Edits to a minibinder against an aromatic-ring-hydroxylating dioxygenase beta subunit

A loop arginine, flanked by two acidic side chains of the starting binder, is the most distinctive residue of this site on the beta subunit of an aromatic-ring-hydroxylating dioxygenase from Alphaproteobacteria. The binder is a 66-residue miniprotein. All structures and outcomes here are computed predictions, not measurements.

Target sequence: MSKEVAVLPLTAKMVVRSRIESFMAEYVHAIDADRLEEWPNFLTEDAVYRVCTRENYDRGFPLSVMSCRGRGMFHDRISALRTANIYEPHVYCHLVGAVRILESHPRRARAEGNFQVIRTMVDRSMSIYACGRSLDTFSIEGETLKLAERVVILDSRQIDTLLVIPL

Starting binder sequence: SNLYFRKDIAVQKLLRILDENSPDSKEQLEKLIQELISGATEEEMEEVEKFVDEMRDQFNYEQRNR

Computed backbone of the complex, before any changes:
Amino acid sequence: MSKEVAVLPLTAKMVVRSRIESFMAEYVHAIDADRLEEWPNFLTEDAVYRVCTRENYDRGFPLSVMSCRGRGMFHDRISALRTANIYEPHVYCHLVGAVRILESHPRRARAEGNFQVIRTMVDRSMSIYACGRSLDTFSIEGETLKLAERVVILDSRQIDTLLVIPL
Amino acid sequence: SNLYFRKDIAVQKLLRILDENSPDSKEQLEKLIQELISGATEEEMEEVEKFVDEMRDQFNYEQRNR
Repeated sequence: MSKEVAVLPLTAKMVVRSRIESFMAEYVHAIDADRLEEWPNFLTEDAVYRVCTRENYDRGFPLSVMSCRGRGMFHDRISALRTANIYEPHVYCHLVGAVRILESHPRRARAEGNFQVIRTMVDRSMSIYACGRSLDTFSIEGETLKLAERVVILDSRQIDTLLVIPL
Repeated sequence: SNLYFRKDIAVQKLLRILDENSPDSKEQLEKLIQELISGATEEEMEEVEKFVDEMRDQFNYEQRNR
């Protein structure tokens, strides 16, 4: 058998998947630890971040529940969250599912993954805050991965009007 | 920066109007659109009008396909 051919393609995919999974671990742990000021650093300078409903995504409607482009807007969103007096502190826990590699290139990769976020309120009640999948484009420069694009596709149109944390 | 927050809120309100689908949903849509327009600066107006077109397009599609 030609072990070198079969092993090398599989090994390369496993390396890319591992790097993306490590990135996502750092990403969601930063958000869940309320280190939201770090969030813009996970994205490229001109990154696009979008949250849309499954219906709008599947039908190709352009409207998004949240749309940000560029680090200035990412910082503005975190600043707005930090200054809102009606925001009650909640505990969030991201659960990130298996990652599918859609495209892999030396300086760029595309991936998708399922996720859900559990929100625990001050009164200790727990609920599903968000559930869906993300479609990600990563920029790869040496050992560094950053999101060039994240499209979050929410399964429910019953959206909390104060969808305040990044997903 | 103010406009992109207002656009986000407007989409959430539009989705609620669509889900509720009450007899006055068209009136609710037009009121939401007027609020967006009245709050827009002259520089923002081209972007707001494009966004309003997108809102109307989705509303009309869902009315036809309910």

The arginine is target Arg157, and its partners are binder Asp19 and Glu62. Binder helix 1 runs from the target helix bearing Asp76 and Arg77, across the strand containing Val65, to Arg157. Binder helix 3 covers target Asn56, Arg59 and the nonpolar loop from Phe61 to Leu63. Each trial edits the current lead, which is initially the starting design.

With D8M/Q58L in place, the binder is predicted to fall far short of the current lead. Binder Asp8 packs against target Val65 and Met66 and forms a salt bridge with Arg77, whereas the uncharged Met8 only grazes the surface. Binder Leu58 stays against target Asn56 and Phe61 but cannot reproduce the hydrogen bond from Gln58 to Asn56. Either lost polar contact could account for the decline.

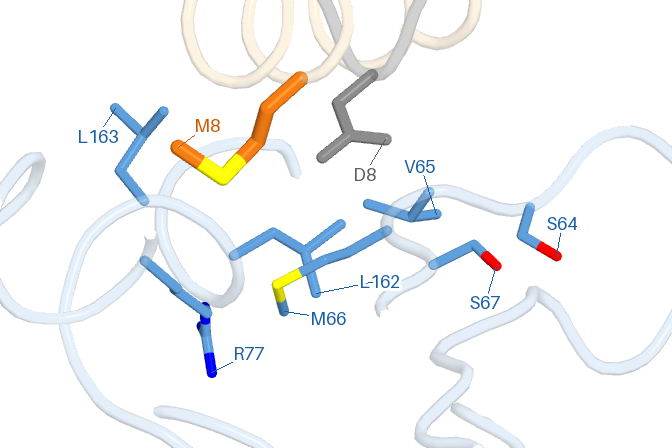
D8M with the old side chain in gray, the new one in orange, and target residues including Val65, Met66 and Arg77 in blue. Each close-up shows one of several predicted models, with close polar atoms joined by dashes; the description keeps to bonds found in a majority of the models.

For D8P/E54S, the computed verdict on binding is strongly unfavorable. The variant cannot be placed reliably, so its contacts are unknown. Proline removes the charge that pairs with target Arg77 and may distort helix 1, while serine offers less surface than binder Glu54 to target Pro62 and Leu63.

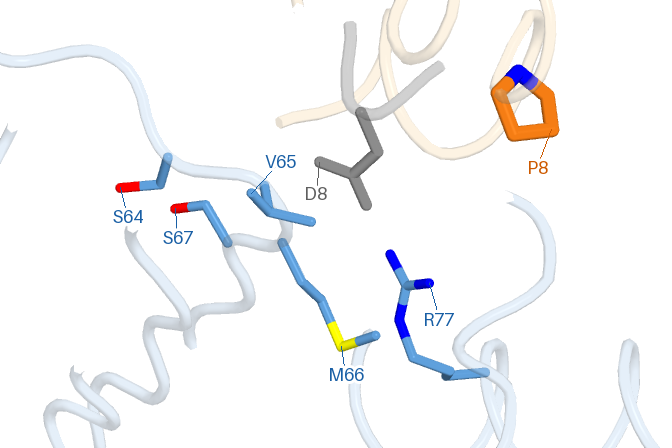
D8P laid onto the earlier design's pose, with target Val65, Met66 and Arg77.

The modelled interface for L18W/Q58I is much worse than that of the current lead. Binder Leu18 only brushes target Arg157, while Trp18 rests on Phe61. Binder Ile58 lies along target Phe61, Pro62 and Leu63 without the bond to Asn56. The binder shifts and its Asp8 leaves target Val65 and Met66, suggesting that the added nonpolar contact comes at the expense of the fit along the strand.

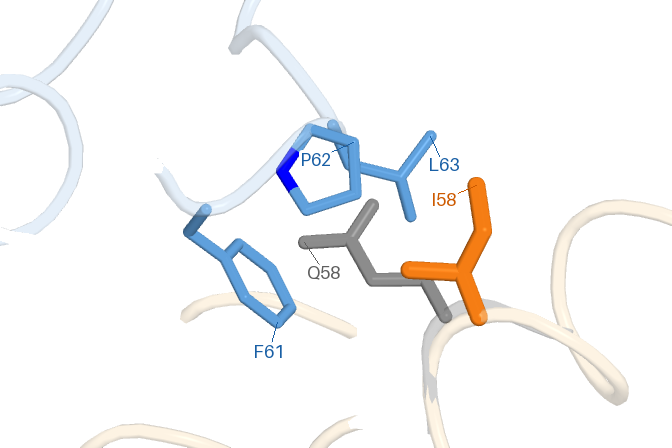
Q58I with the old binder laid onto the new pose, beside target Phe61, Pro62 and Leu63.

Our model suggests that M55I/Q58L greatly hinders recognition of the target. Binder Met55 leans on target Leu63, which the shorter, branched Ile55 scarcely reaches. Binder Leu58 meets target Phe61 and Leu63 but again gives up the bond to Asn56. New polar contacts elsewhere, including a salt bridge from binder Glu62 to target Arg59, apparently do not compensate.

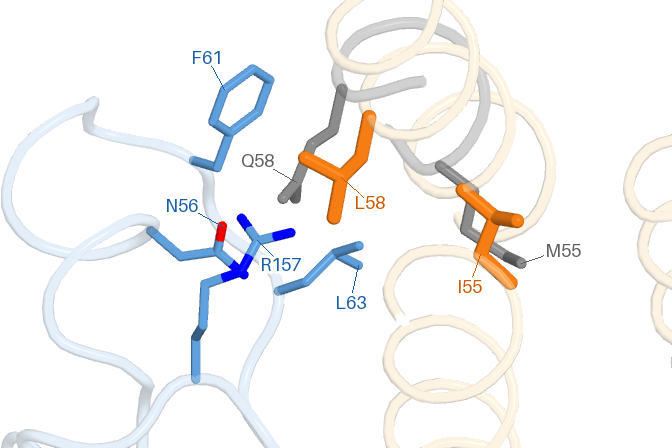
M55I/Q58L with target Asn56, Phe61, Leu63 and Arg157.

With Y4R/Q58L in place, the binder is expected to underperform the current lead by a wide margin. No dependable pose emerges, so contacts cannot explain the result. The edits remove binder Tyr4 and Gln58, which in the current lead hydrogen-bond to target Asp76 and Asn56, respectively.

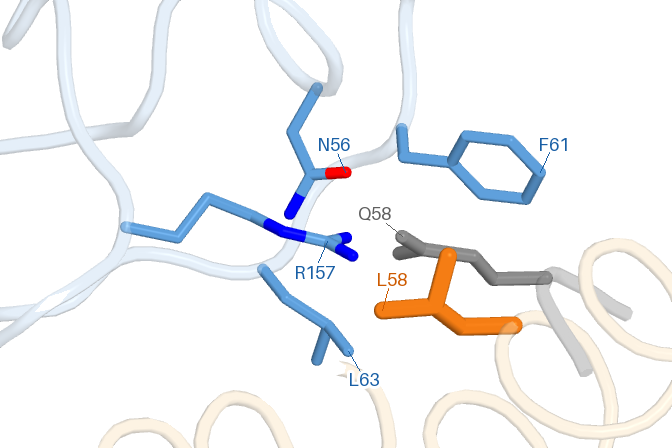
Q58L with target Asn56, Phe61 and Leu63.

For F5Q/E54F, the predicted effect on binding is highly unfavorable. Binder Phe5 originally sits against target Arg77 and Ala80, and binder Glu54 against target Pro62 and Leu63. The variant's placement is uncertain, leaving open whether the polar glutamine, the bulky phenylalanine or both are responsible.

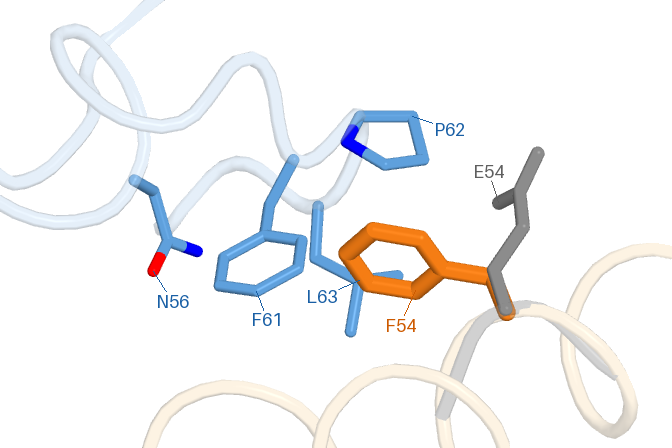
E54F laid onto the earlier design's pose, with target Phe61, Pro62 and Leu63.

The computed interface for D8S/Q12E is worse than that of the current lead. Binder Ser8 trades the salt bridge with target Arg77 for a hydrogen bond to the Val65 backbone. Binder position 12 moves from target Val65 to Ile159 and Thr161, and binder Tyr4 loses its bond to target Asp76. A small hydroxyl side chain may replace part of what aspartate provides.

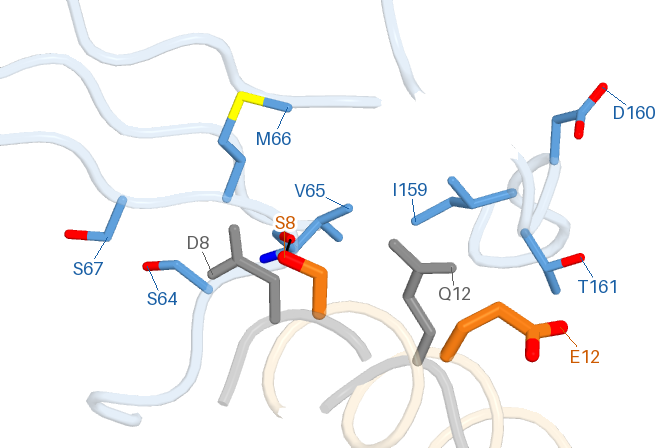
D8S/Q12E with target Val65, Met66, Ile159 and Thr161.

Our model suggests that F5M/D8Y severely impairs recognition. Binder Met5 keeps contact with target Ala80 but loses Arg77. Binder Tyr8 spans target Val65, Met66, Leu162 and Leu163 and hydrogen-bonds to the Leu163 backbone. The salt bridge to Arg77 disappears, however, as does the bond from binder Tyr4 to target Asp76, and broader packing seems a poor exchange for them.

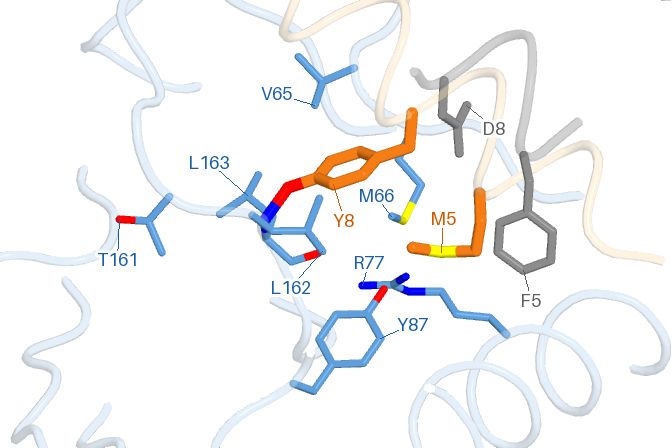
F5M/D8Y with target Val65, Met66, Arg77, Leu162 and Leu163.

With F5L/L15F in place, the binder is predicted to outperform the current lead. Binder Leu5 preserves the contacts of Phe5 with target Arg77 and Ala80. Where binder Leu15 meets only target Arg157, Phe15 also reaches Thr53 and Val65, plausibly because a broad ring can lie against the arginine and fill the space beside it. Binder Ile9 gains target Leu162 and Leu163, and binder Gln12 bonds to the Leu162 backbone. Neither edit is tested alone, and both are carried forward.

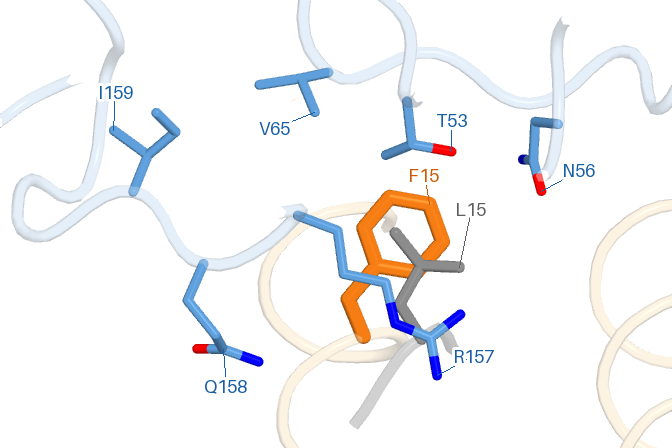
L15F with target Thr53, Val65 and Arg157.

For Y4H/V11T, the computed verdict on binding is favorable. In the current lead, binder Tyr4 touches target Met73 and bonds to the Arg77 backbone. His4 keeps Met73 and instead packs and hydrogen-bonds with target Asp76. Binder Thr11 retains the contacts of Val11 with target Leu63 and Ser64, adding Val65 and a hydrogen bond to the Ser64 backbone. Threonine has nearly the shape of valine, which probably lets it add a polar contact without crowding. Both edits join the current lead.

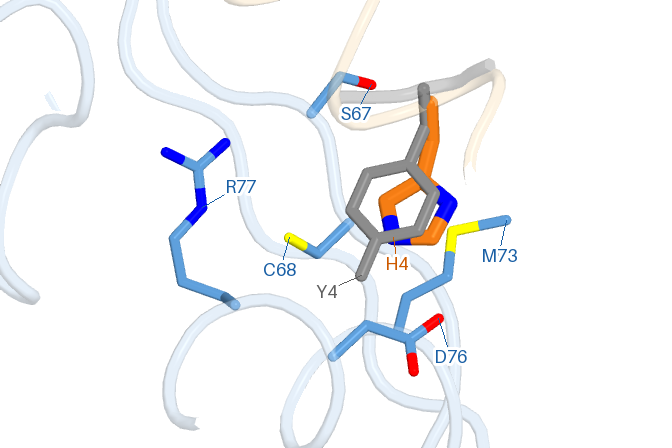
Y4H with target Met73, Asp76 and Arg77.

The predicted interface for T11H/E54L is far poorer than that of the current lead. Binder His11 keeps the contacts of Thr11 and adds a bond to the target Val65 backbone, while binder Leu54 adds target Phe61 to Pro62 and Leu63. These local gains do not explain the result. Binder Asp8 does lose target Val65 and its bond to the Ser67 backbone, so the larger histidine may disturb its neighbor.

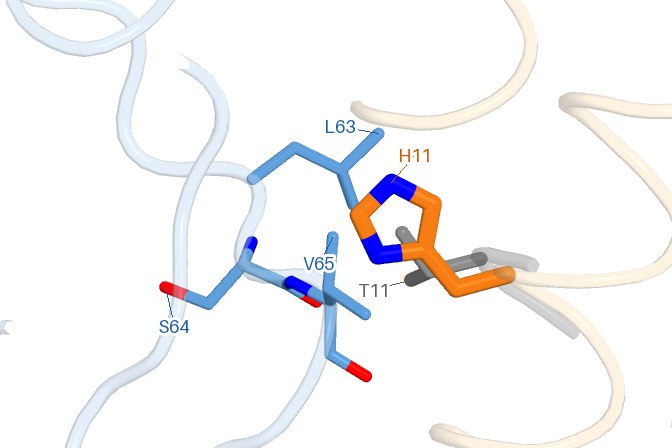
T11H with target Leu63, Ser64 and Val65.

Our model suggests that H4M/Q58I sharply weakens recognition. Binder Met4 rests on target Arg77 in place of Met73 and Asp76, and binder Ile58 retains target Phe61 and Leu63. The hydrogen bonds to target Asp76 and Asn56 are both lost, which probably loosens both binding helices.

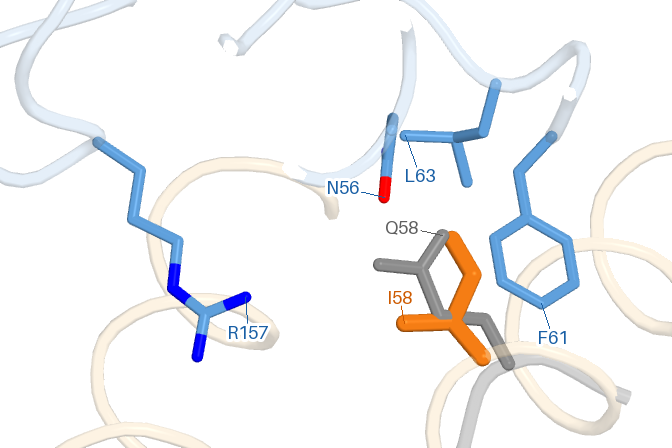
Q58I with target Asn56, Phe61 and Leu63.

With H4Y/F15L in place, the binder is computed to trail far behind the current lead. Both edits restore starting residues. Binder Tyr4 keeps target Met73 but loses Asp76, and binder Leu15 keeps target Arg157 but loses Thr53 and Val65. The result is consistent with a role for either set of contacts, without separating them.

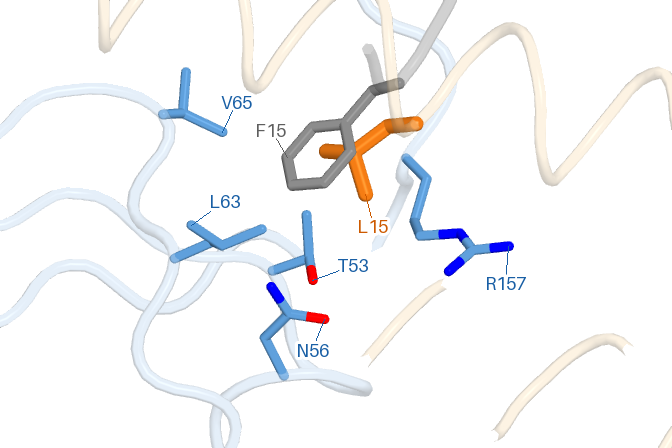
F15L with target Thr53, Val65 and Arg157.

For F15N/D19W, the modelled effect on binding is strongly unfavorable. The small, polar Asn15 of the binder touches target Arg157 but no longer Thr53 or Val65. Binder Trp19 lies against target Arg157 and Gln158, replacing the salt bridge of Asp19. The arginine thus loses both its original ring partner and a countercharge, and the tryptophan appears unable to make up for them.

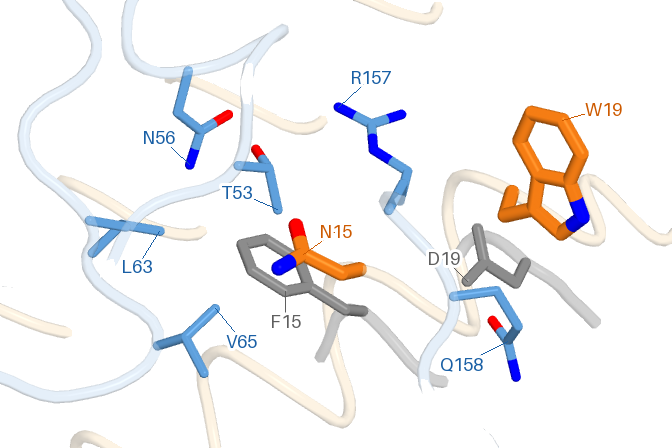
F15N/D19W with target Thr53, Val65, Arg157 and Gln158.

The interface for I9L/E54G is expected to be worse than that of the current lead. Binder Leu9 adds target Leu162 to the Leu163 contact of Ile9. Binder Gly54 loses target Pro62 and hardly reaches Leu63. The missing side chain, together with glycine's tendency to destabilize helices, may outweigh any gain at position 9.

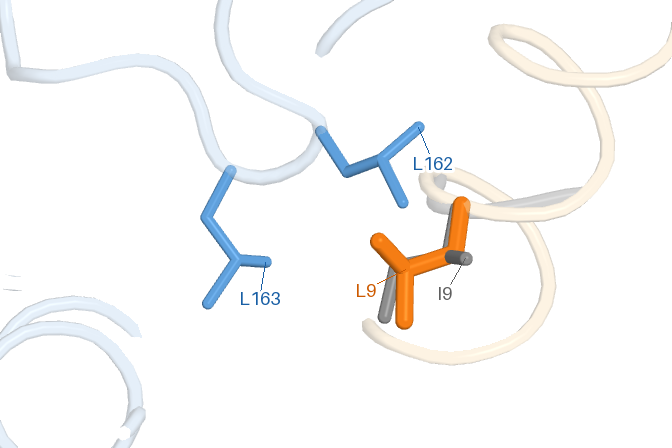
I9L with target Leu162 and Leu163.

Our model suggests that H4F/E62L greatly hinders recognition. Binder Phe4 covers target Met73, Asp76, Arg77 and Ala80, more than His4 does, but cannot hydrogen-bond to Asp76. Binder Leu62 removes the negative charge that Glu62 holds near target Glu55, but also the salt bridge to Arg157. Wider packing and relief of repulsion seem to be worth less than the polar contacts surrendered.

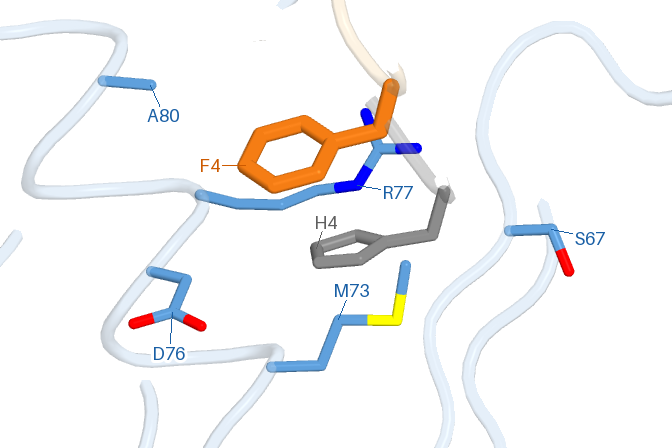
H4F with target Met73, Asp76, Arg77 and Ala80.

With S1E/F15H in place, the binder is predicted to underperform the current lead. Binder Ser1 only skims target Asp76, and Glu1 makes no lasting contact. Binder His15 keeps target Arg157 but not Thr53 or Val65, and binder Arg16 loses its bond to the target Asp160 backbone. A smaller, more polar ring probably fills this space less well than phenylalanine.

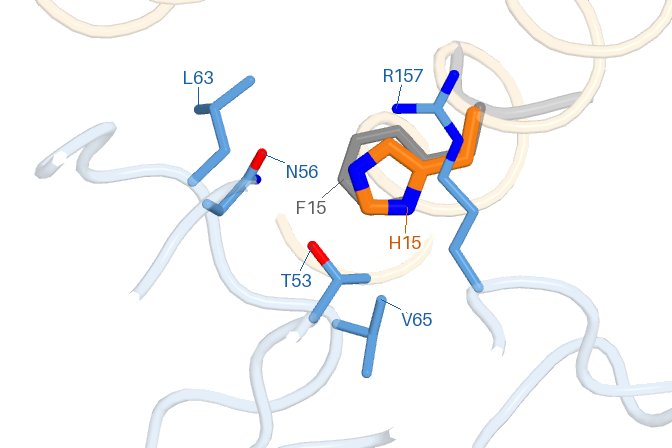
F15H with target Thr53, Val65 and Arg157.

For D8V/Q12F, the computed verdict on binding is very unfavorable. Binder Val8 retains only target Val65, losing Met66, the Ser67 backbone bond and the Arg77 salt bridge. Binder Phe12 spreads over target Val65, Ile159, Thr161 and Leu162 but lacks the bond of Gln12 to the Thr161 backbone. Binder His4 and Leu5 also lose packing on the target helix, suggesting that the polar contacts help to seat helix 1.

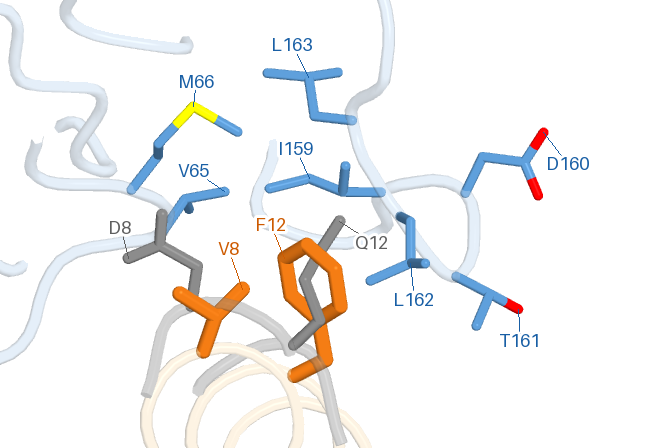
D8V/Q12F with target Val65, Met66, Ile159, Thr161 and Leu162.

The modelled interface for H4Y/E62Q is poorer than that of the current lead. Binder Tyr4 again meets target Met73 without bonding to Asp76. Binder Gln62 turns the like-charge approach to target Glu55 into a hydrogen bond but gives up the salt bridge with Arg157. Either loss could outweigh the new bond.

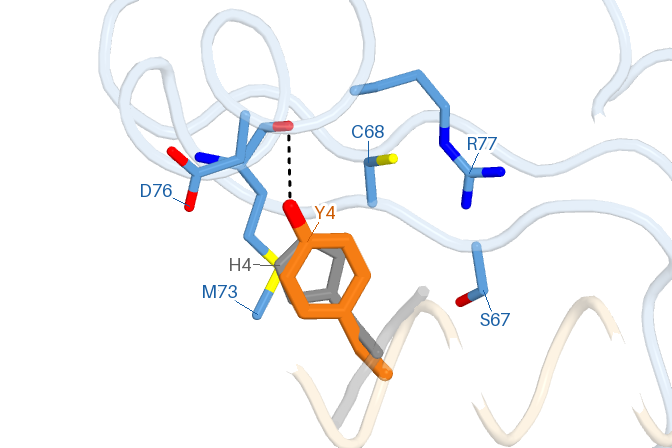
H4Y with target Met73, Asp76 and Arg77.

The best design overall carries Y4H/F5L/V11T/L15F. It is predicted to bind far better than the starting design, and its interface is modelled with confidence.

Final binder sequence: SNLHLRKDIATQKLFRILDENSPDSKEQLEKLIQELISGATEEEMEEVEKFVDEMRDQFNYEQRNR

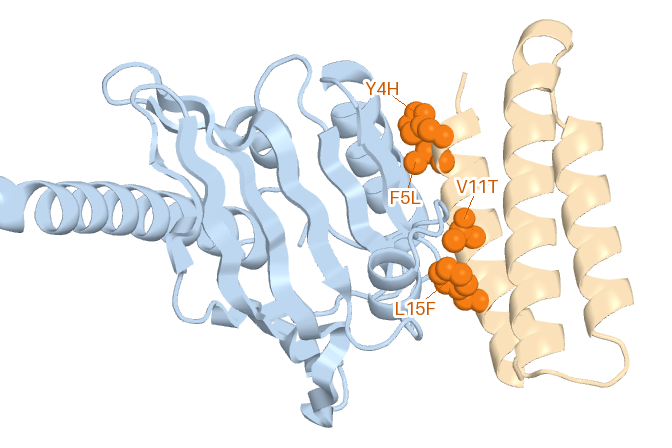
The whole final complex, with the target in pale blue, the binder in pale orange and the side chains of Y4H/F5L/V11T/L15F as orange spheres.

The predictions favor a binder whose helix 1 combines well-placed polar groups with close packing, although every preference is inferred from paired edits. Binder position 4 suits histidine, which bonds to target Asp76, and position 5 suits leucine against target Arg77 and Ala80. Binder position 8 favors aspartate, linking target Arg77 with the Ser67 backbone. Threonine at binder position 11 and glutamine at 12 supply further bonds to the target backbone. Binder position 15 favors phenylalanine, a nonpolar ring large enough to span target Thr53, Val65 and Arg157.

Around target Arg157, the predictions favor keeping the acidic binder residues Asp19 and Glu62. On helix 3, they favor binder Gln58 for its bond to target Asn56, with the long side chains of binder Glu54 and Met55 covering target Leu63. The changes to avoid are nonpolar replacements at binder positions 8 and 58, smaller residues at 15, extra bulk at 11, and proline or glycine within the binding helices. Across these trials, designs that exchange a salt bridge or hydrogen bond for more nonpolar contact are consistently predicted to bind less well.